The binder, an 81-residue minibinder, covered a patch of strands and neighboring loops on a DUF2690 domain-containing protein from Cellulomonas sp. JH27-2. Two binder helices lay against this surface, where aromatic side chains mingled with small polar ones. All structures and effects on binding described here were computed, and none was tested experimentally.

Target sequence: MLTALRALRRPGALAFCIAMALGFTIAGPTSSSYAATCTYTGCSGKDPQSYGCSSGATTVREMSYLQVHLELRYSAKCHASWMRYTKTEIMYNTADNMVFDRYISAGNVGWVHQYSIYLWTGELSGWSKMIGSDATLRVGVWNSTNSSAVGGKTASYSAS

Starting binder: MKLSLEELYKMLKNERKSMLKAVAYYDKVINNDSSSDKAKKEAELMKKDEIEDFKENWKMISKRTEKRLKLYLKEKGLSAV

Computed backbone of the complex, before any changes:
Amino acid sequence: MLTALRALRRPGALAFCIAMALGFTIAGPTSSSYAATCTYTGCSGKDPQSYGCSSGATTVREMSYLQVHLELRYSAKCHASWMRYTKTEIMYNTADNMVFDRYISAGNVGWVHQYSIYLWTGELSGWSKMIGSDATLRVGVWNSTNSSAVGGKTASYSAS
Amino acid sequence: MKLSLEELYKMLKNERKSMLKAVAYYDKVINNDSSSDKAKKEAELMKKDEIEDFKENWKMISKRTEKRLKLYLKEKGLSAV
């Protein structure tokens, strides 16, 4: 579908509205710019950088396998976690995934790969979407062809 | 990527199985009257992400399989002409 470019004409009416707002500025409670834009399960499925969770985050688990380093990152501000990776080189000849897992105790389900990123991507660094802080989590390197943890996996982590 | 078409198929098959396992759990949460509204809302999002991630991986593998065949033919010096 062709989206027509909308030329935004800026008549002085908008400037007038802004000037009027100055006369009625209400100073609400000032908090530092560090307030989270999401918290707990409200962060699930969201990008940690766009939602302000990356600043001040800590690495709570980490591992290395060949040219890749995985971190399980936790934001106390957002009460949410994600997987961050770095590679020293692009890894083209592998079926391996970096996996961000959650543990499900109900019904003997066990570990589930919630987010997976192929090692053969062209990106030397990146991260997954978030999972809320009440989950039991790990990161690892998995071969999808035979469903095995060929690069290992971190010990589990639970923030709460 | 130098994986065979059979290996790529096995990857997608195993990833589909893993996705379906997660989806089944999230559906259990969504359909359980004892689940909180917050838990159901998160499960809906996580289920959607599982399915979307699998679909994107399928698409990426399918594209790279086509690119890989194209590169293989080029290396062998074959052309349509």

Each mutant was built on the working design, the best binder so far, and compared with it. Mutations always refer to the binder.

## Mutant 1: E15K+K28E

The predicted verdict on E15K+K28E was a greatly impaired binder. E15, in the first helix, had hydrogen-bonded to target N97, Y118 and S144, while K28 only grazed target G107. The mutant could not be placed reliably. Lysine cannot accept hydrogen bonds as glutamate does, making E15K the likelier cause.

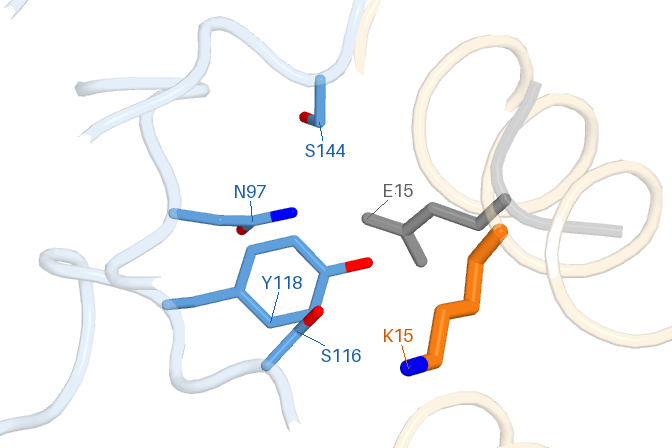
E15K near target N97, S116, Y118 and S144, with the old side chain in gray, the new in orange and target residues in blue. Throughout, dashed lines are the polar contacts of just the one model drawn; only those that persist from model to model count as bonds in the text.

## Mutant 2: M1Q+E15K

Predicted binding after M1Q+E15K was sharply reduced. K15 traded glutamate's three partners for a hydrogen bond to target S116, and Q1, in the opening loop, gave up methionine's contact with target W120. Two failures sharing E15K suggested that this polar cluster disfavored lysine.

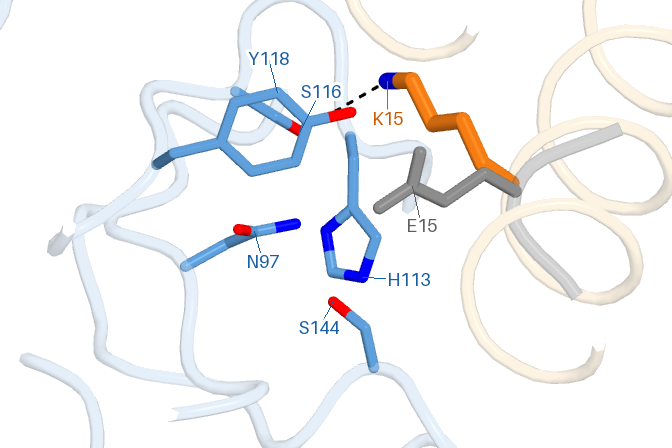
E15K near target N97, H113, S116, Y118 and S144.

## Mutant 3: Y26R+R64N

Given Y26R+R64N, the model expected greatly diminished binding. Y26, in the first helix, had hydrogen-bonded to target Q114, and R64, in the second, had rested against target W120. No dependable complex emerged, and either loss could have been responsible.

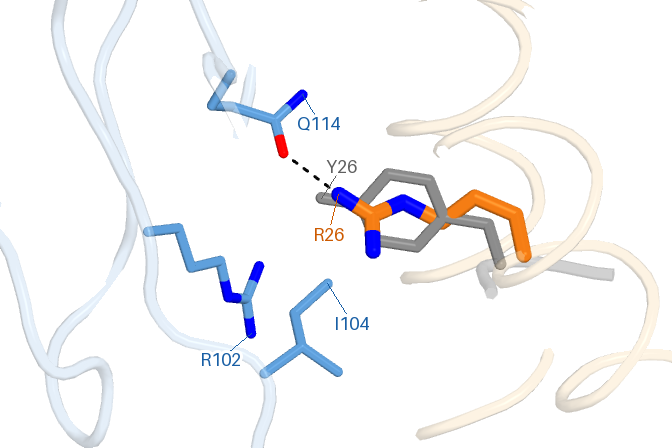
Y26R near target R102, I104 and Q114.

## Mutant 4: K38R+E50H

With K38R+E50H, modeled binding was comparable. In the second helix, R38 brushed target T41 as lysine had, and H50 took over glutamate's packing against target Q114. Position 50 apparently needed no negative charge.

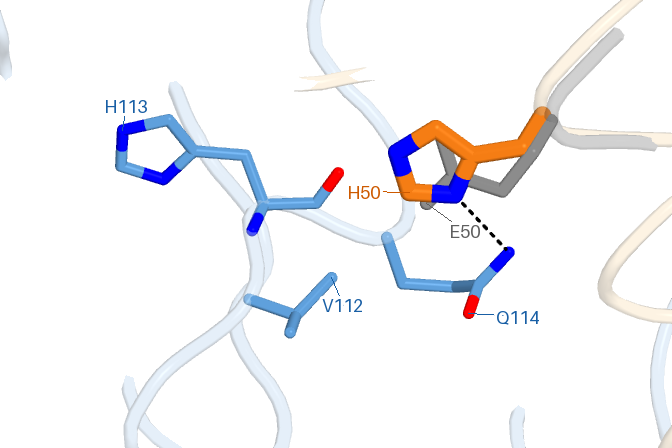
E50H near target V112, H113 and Q114.

## Mutant 5: M1W+E50D

M1W+E50D gave an equivalent binder in the predictions. W1 lay against target W120, as methionine had. The shorter D50 hydrogen-bonded to target Q114, but binder K21 and M46 each lost a hydrogen bond, perhaps offsetting any gain.

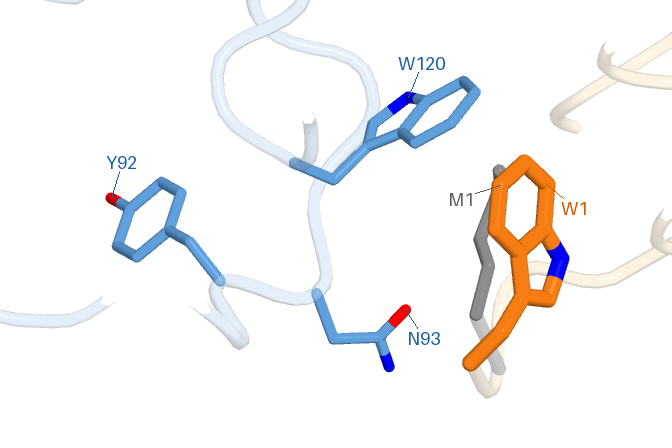
M1W near target Y92, N93 and W120.

## Mutant 6: E42Q+N57D

Computed binding after E42Q+N57D fell steeply. In the second helix, E42 had packed against target T41 and S44 and hydrogen-bonded to the latter, while N57 met target Y118. The mutant's position was uncertain. Both mutations roughly preserved shape, implicating charge or hydrogen bonding at one or both sites.

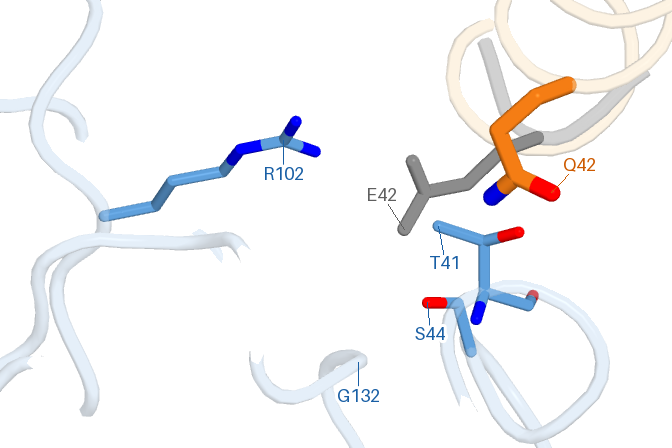
E42Q near target T41, S44, R102 and G132.

## Mutant 7: M1Q+I61L

Given M1Q+I61L, the model expected improved binding, and this became the working design. Q1 left target W120 and barely reached target N93. L61, in the second helix, kept isoleucine's contacts with target Y118 and W120. Leucine generally suits helices better, which may have helped, but the contacts showed no clear gain.

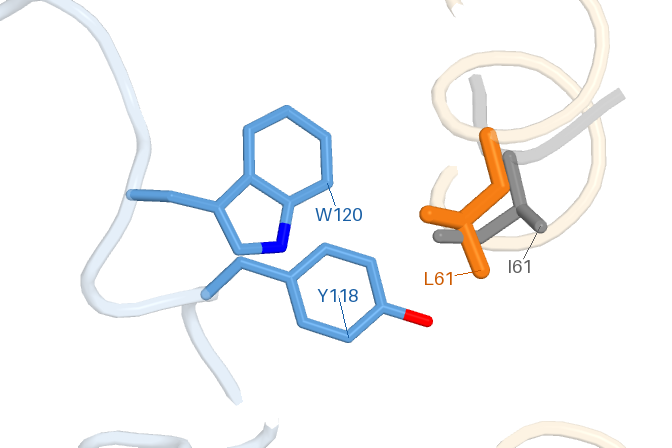
I61L near target Y118 and W120.

## Mutant 8: A22S+E50Q

With A22S+E50Q, binding was predicted to stay about level. S22, in the first helix, loosened alanine's contact with target V112. Q50 stayed against target Q114 and added a hydrogen bond to the target backbone at H113, without net benefit.

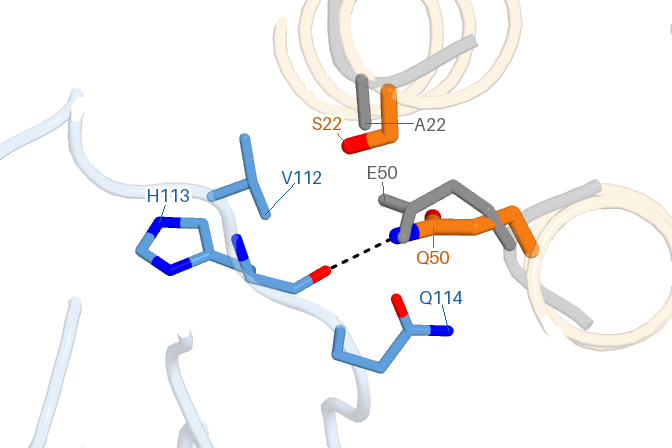
A22S and E50Q near target V112, H113 and Q114.

## Mutant 9: N14T+K21F

The computed verdict on N14T+K21F was a severely impaired binder. N14 had hydrogen-bonded to the target backbone at S144 and T145, and K21 at V109. The model found no convincing arrangement. Threonine is shorter and phenylalanine's ring cannot make such bonds, so the first helix may have lost two anchors.

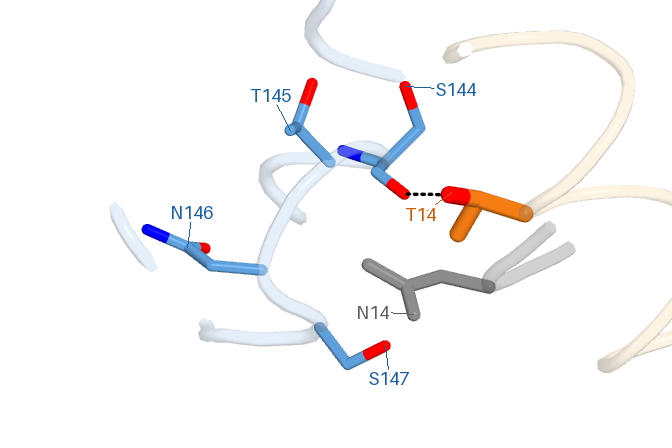
N14T near target S144, T145, N146 and S147.

## Mutant 10: L45I+L61Y

Predicted binding after L45I+L61Y was essentially unchanged. I45, like leucine, only skimmed target S44 and G45. Y61 still packed against target Y118 and W120, so there seemed to be room for a ring, although binder M11 and E15 lost contacts with Y118.

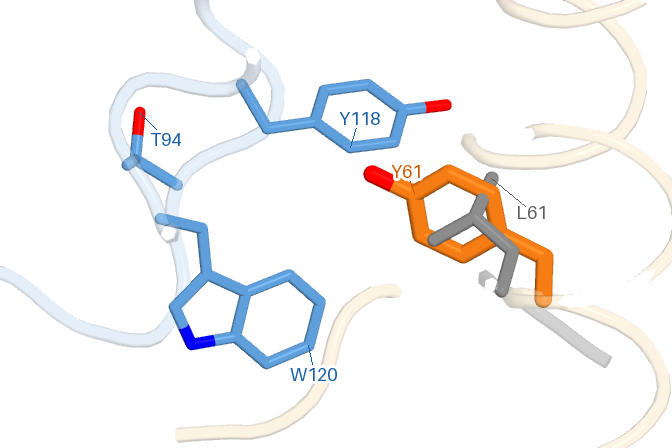
L61Y near target T94, Y118 and W120.

## Mutant 11: Y25D+M46N

Given Y25D+M46N, the model expected far weaker binding. Y25, in the first helix, had covered target I104 and V109, and M46, in the second, had lain against target S44 and Q114. The mutant could not be positioned with confidence. Polar replacements may have been costly to bury at either site.

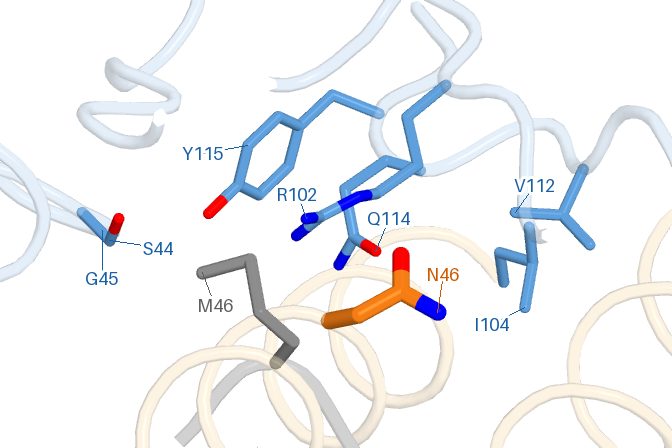
M46N, overlaid on the working design's pose, near target S44, R102, Q114 and Y115.

## Mutant 12: K2V+N14F

With K2V+N14F, predicted binding was much poorer. Position 2 remained at the fringe, by target N93. F14 packed against target S144 and S147 but forfeited asparagine's bonds to the backbone, and neighboring E15 lost its bond to target N97. Packing seemed a poor substitute for hydrogen bonding along this loop.

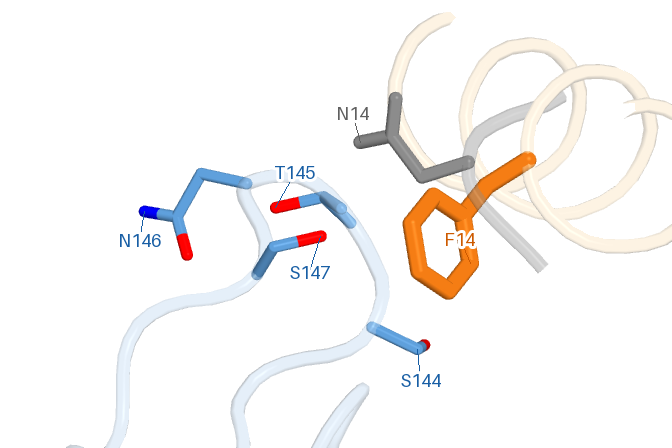
N14F near target S144, T145, N146 and S147.

## Mutant 13: E15Q+E42M

E15Q+E42M was rated a heavily impaired binder by the model. The mutations removed the carboxylates that had bonded to target N97, Y118 and S144 at one site and target S44 at the other. No reliable complex formed, suggesting that similar length was insufficient at one or both positions.

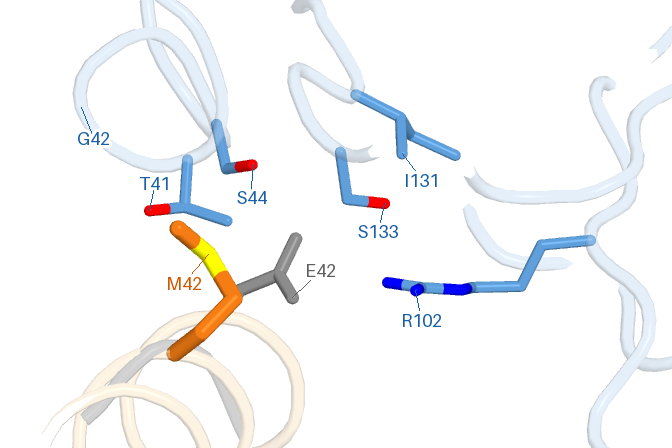
E42M, overlaid on the working design's pose, near target T41, S44 and R102.

## Mutant 14: E15D+Y25F

Modeled binding after E15D+Y25F dropped markedly. F25 kept tyrosine's contacts with target I104 and V109 and added A106. D15 still bonded to target Y118 and S144, but lost N97 and its packing against S144. Glutamate's reach may have mattered alongside its charge, though the N97 bond had also vanished in mutant 4 at no evident cost.

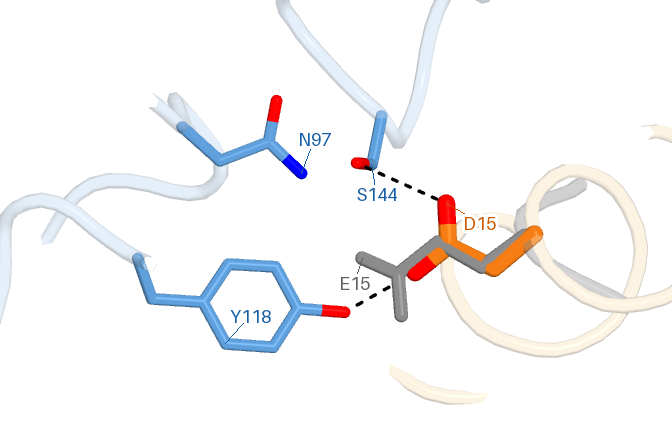
E15D near target N97, Y118 and S144.

## Mutant 15: M46L+E56K

Given M46L+E56K, the model expected better binding, and this became the working design. L46 preserved methionine's packing against target S44 and Q114 and its backbone hydrogen bond to Q114. K56, also in the second helix, touched target T3, whereas glutamate had no steady partner. Either the less flexible leucine or the new lysine could have helped.

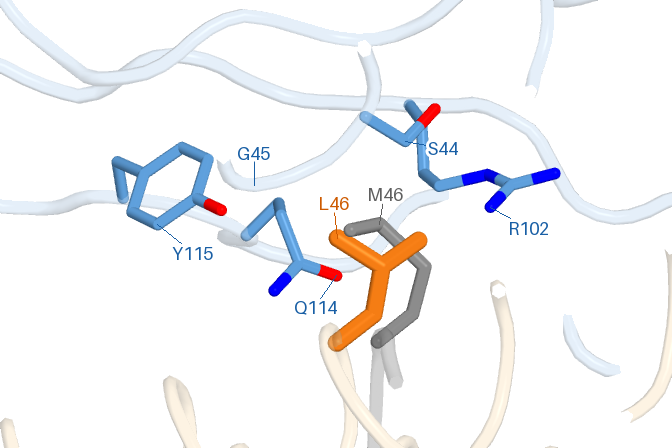
M46L near target S44, G45, R102, Q114 and Y115.

## Mutant 16: E42H+L46S

With E42H+L46S, computed binding was far poorer. E42 and L46, a helical turn apart, had both met target S44, and without them the placement became unreliable. This echoed the earlier losses involving E42 or a polar residue at 46, without separating the two.

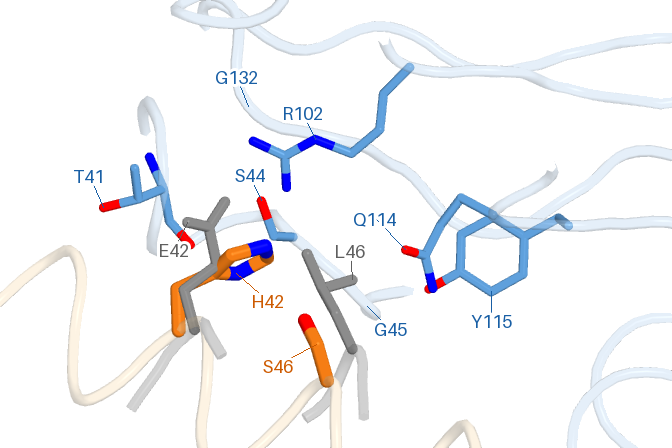
E42H and L46S, overlaid on the working design's pose, near target T41, S44, R102 and Q114.

## Mutant 17: Y25G+E50A

The predicted verdict on Y25G+E50A was an improved binder, and it became the working design. G25 hardly reached target I104 and V109, and A50 only grazed target Q114, where the larger residues had packed. However, binder Y26 gained contacts with target R102 and I104. Removing bulk may have let it settle closer.

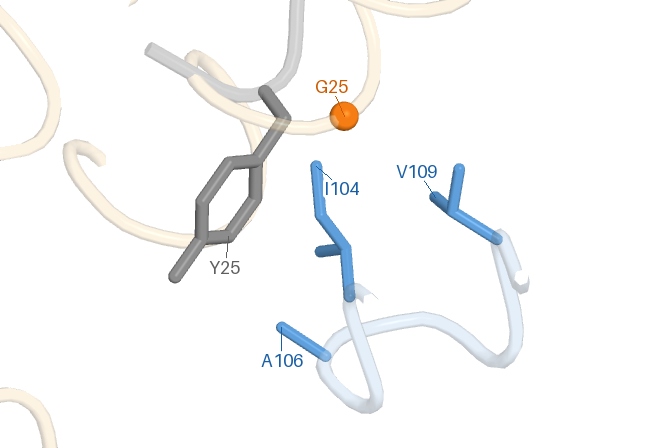
Y25G near target I104, A106 and V109.

## What the predictions favored

The best design carried M1Q+Y25G+M46L+E50A+E56K+I61L. It was predicted to bind far better than the starting binder, with a confidently modeled interface.

Final binder: QKLSLEELYKMLKNERKSMLKAVAGYDKVINNDSSSDKAKKEAELLKKDAIEDFKKNWKMLSKRTEKRLKLYLKEKGLSAV

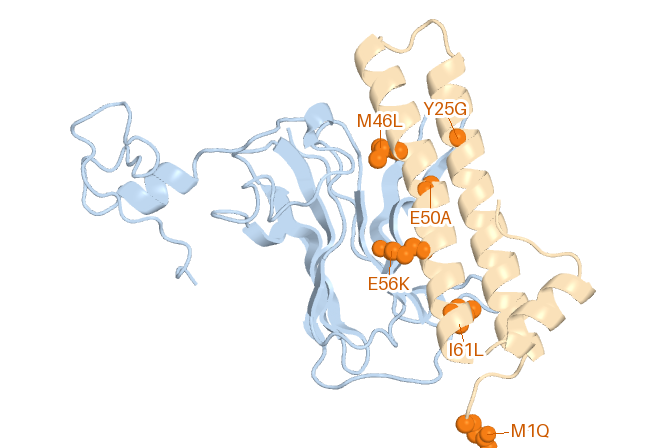
The final complex, with the target in pale blue, the binder in pale orange and mutated side chains as orange spheres.

Because mutations came in pairs, individual preferences remained inferences. The predictions most consistently favored three polar binder residues: N14 against the target backbone at S144 and T145, E15 among target N97, Y118 and S144, and E42 by target S44, where it finally also formed a salt bridge with target R102. Every mutant that replaced one scored much worse, even with a conservative substitution.

Around these, the models favored leucine at 46 against target S44 and Q114, a sizable hydrophobic residue at 61 by target W120, and Y26 spanning target R102, I104 and Q114. Binder K21 and R64 were replaced only in unsuccessful pairs, while M11, on target Y118, and D49, paired with target K129, were never varied. Positions 1 and 50 were permissive, and 25 needed no ring. The changes to avoid were those that disturbed the three polar anchors or put a small polar side chain at 46.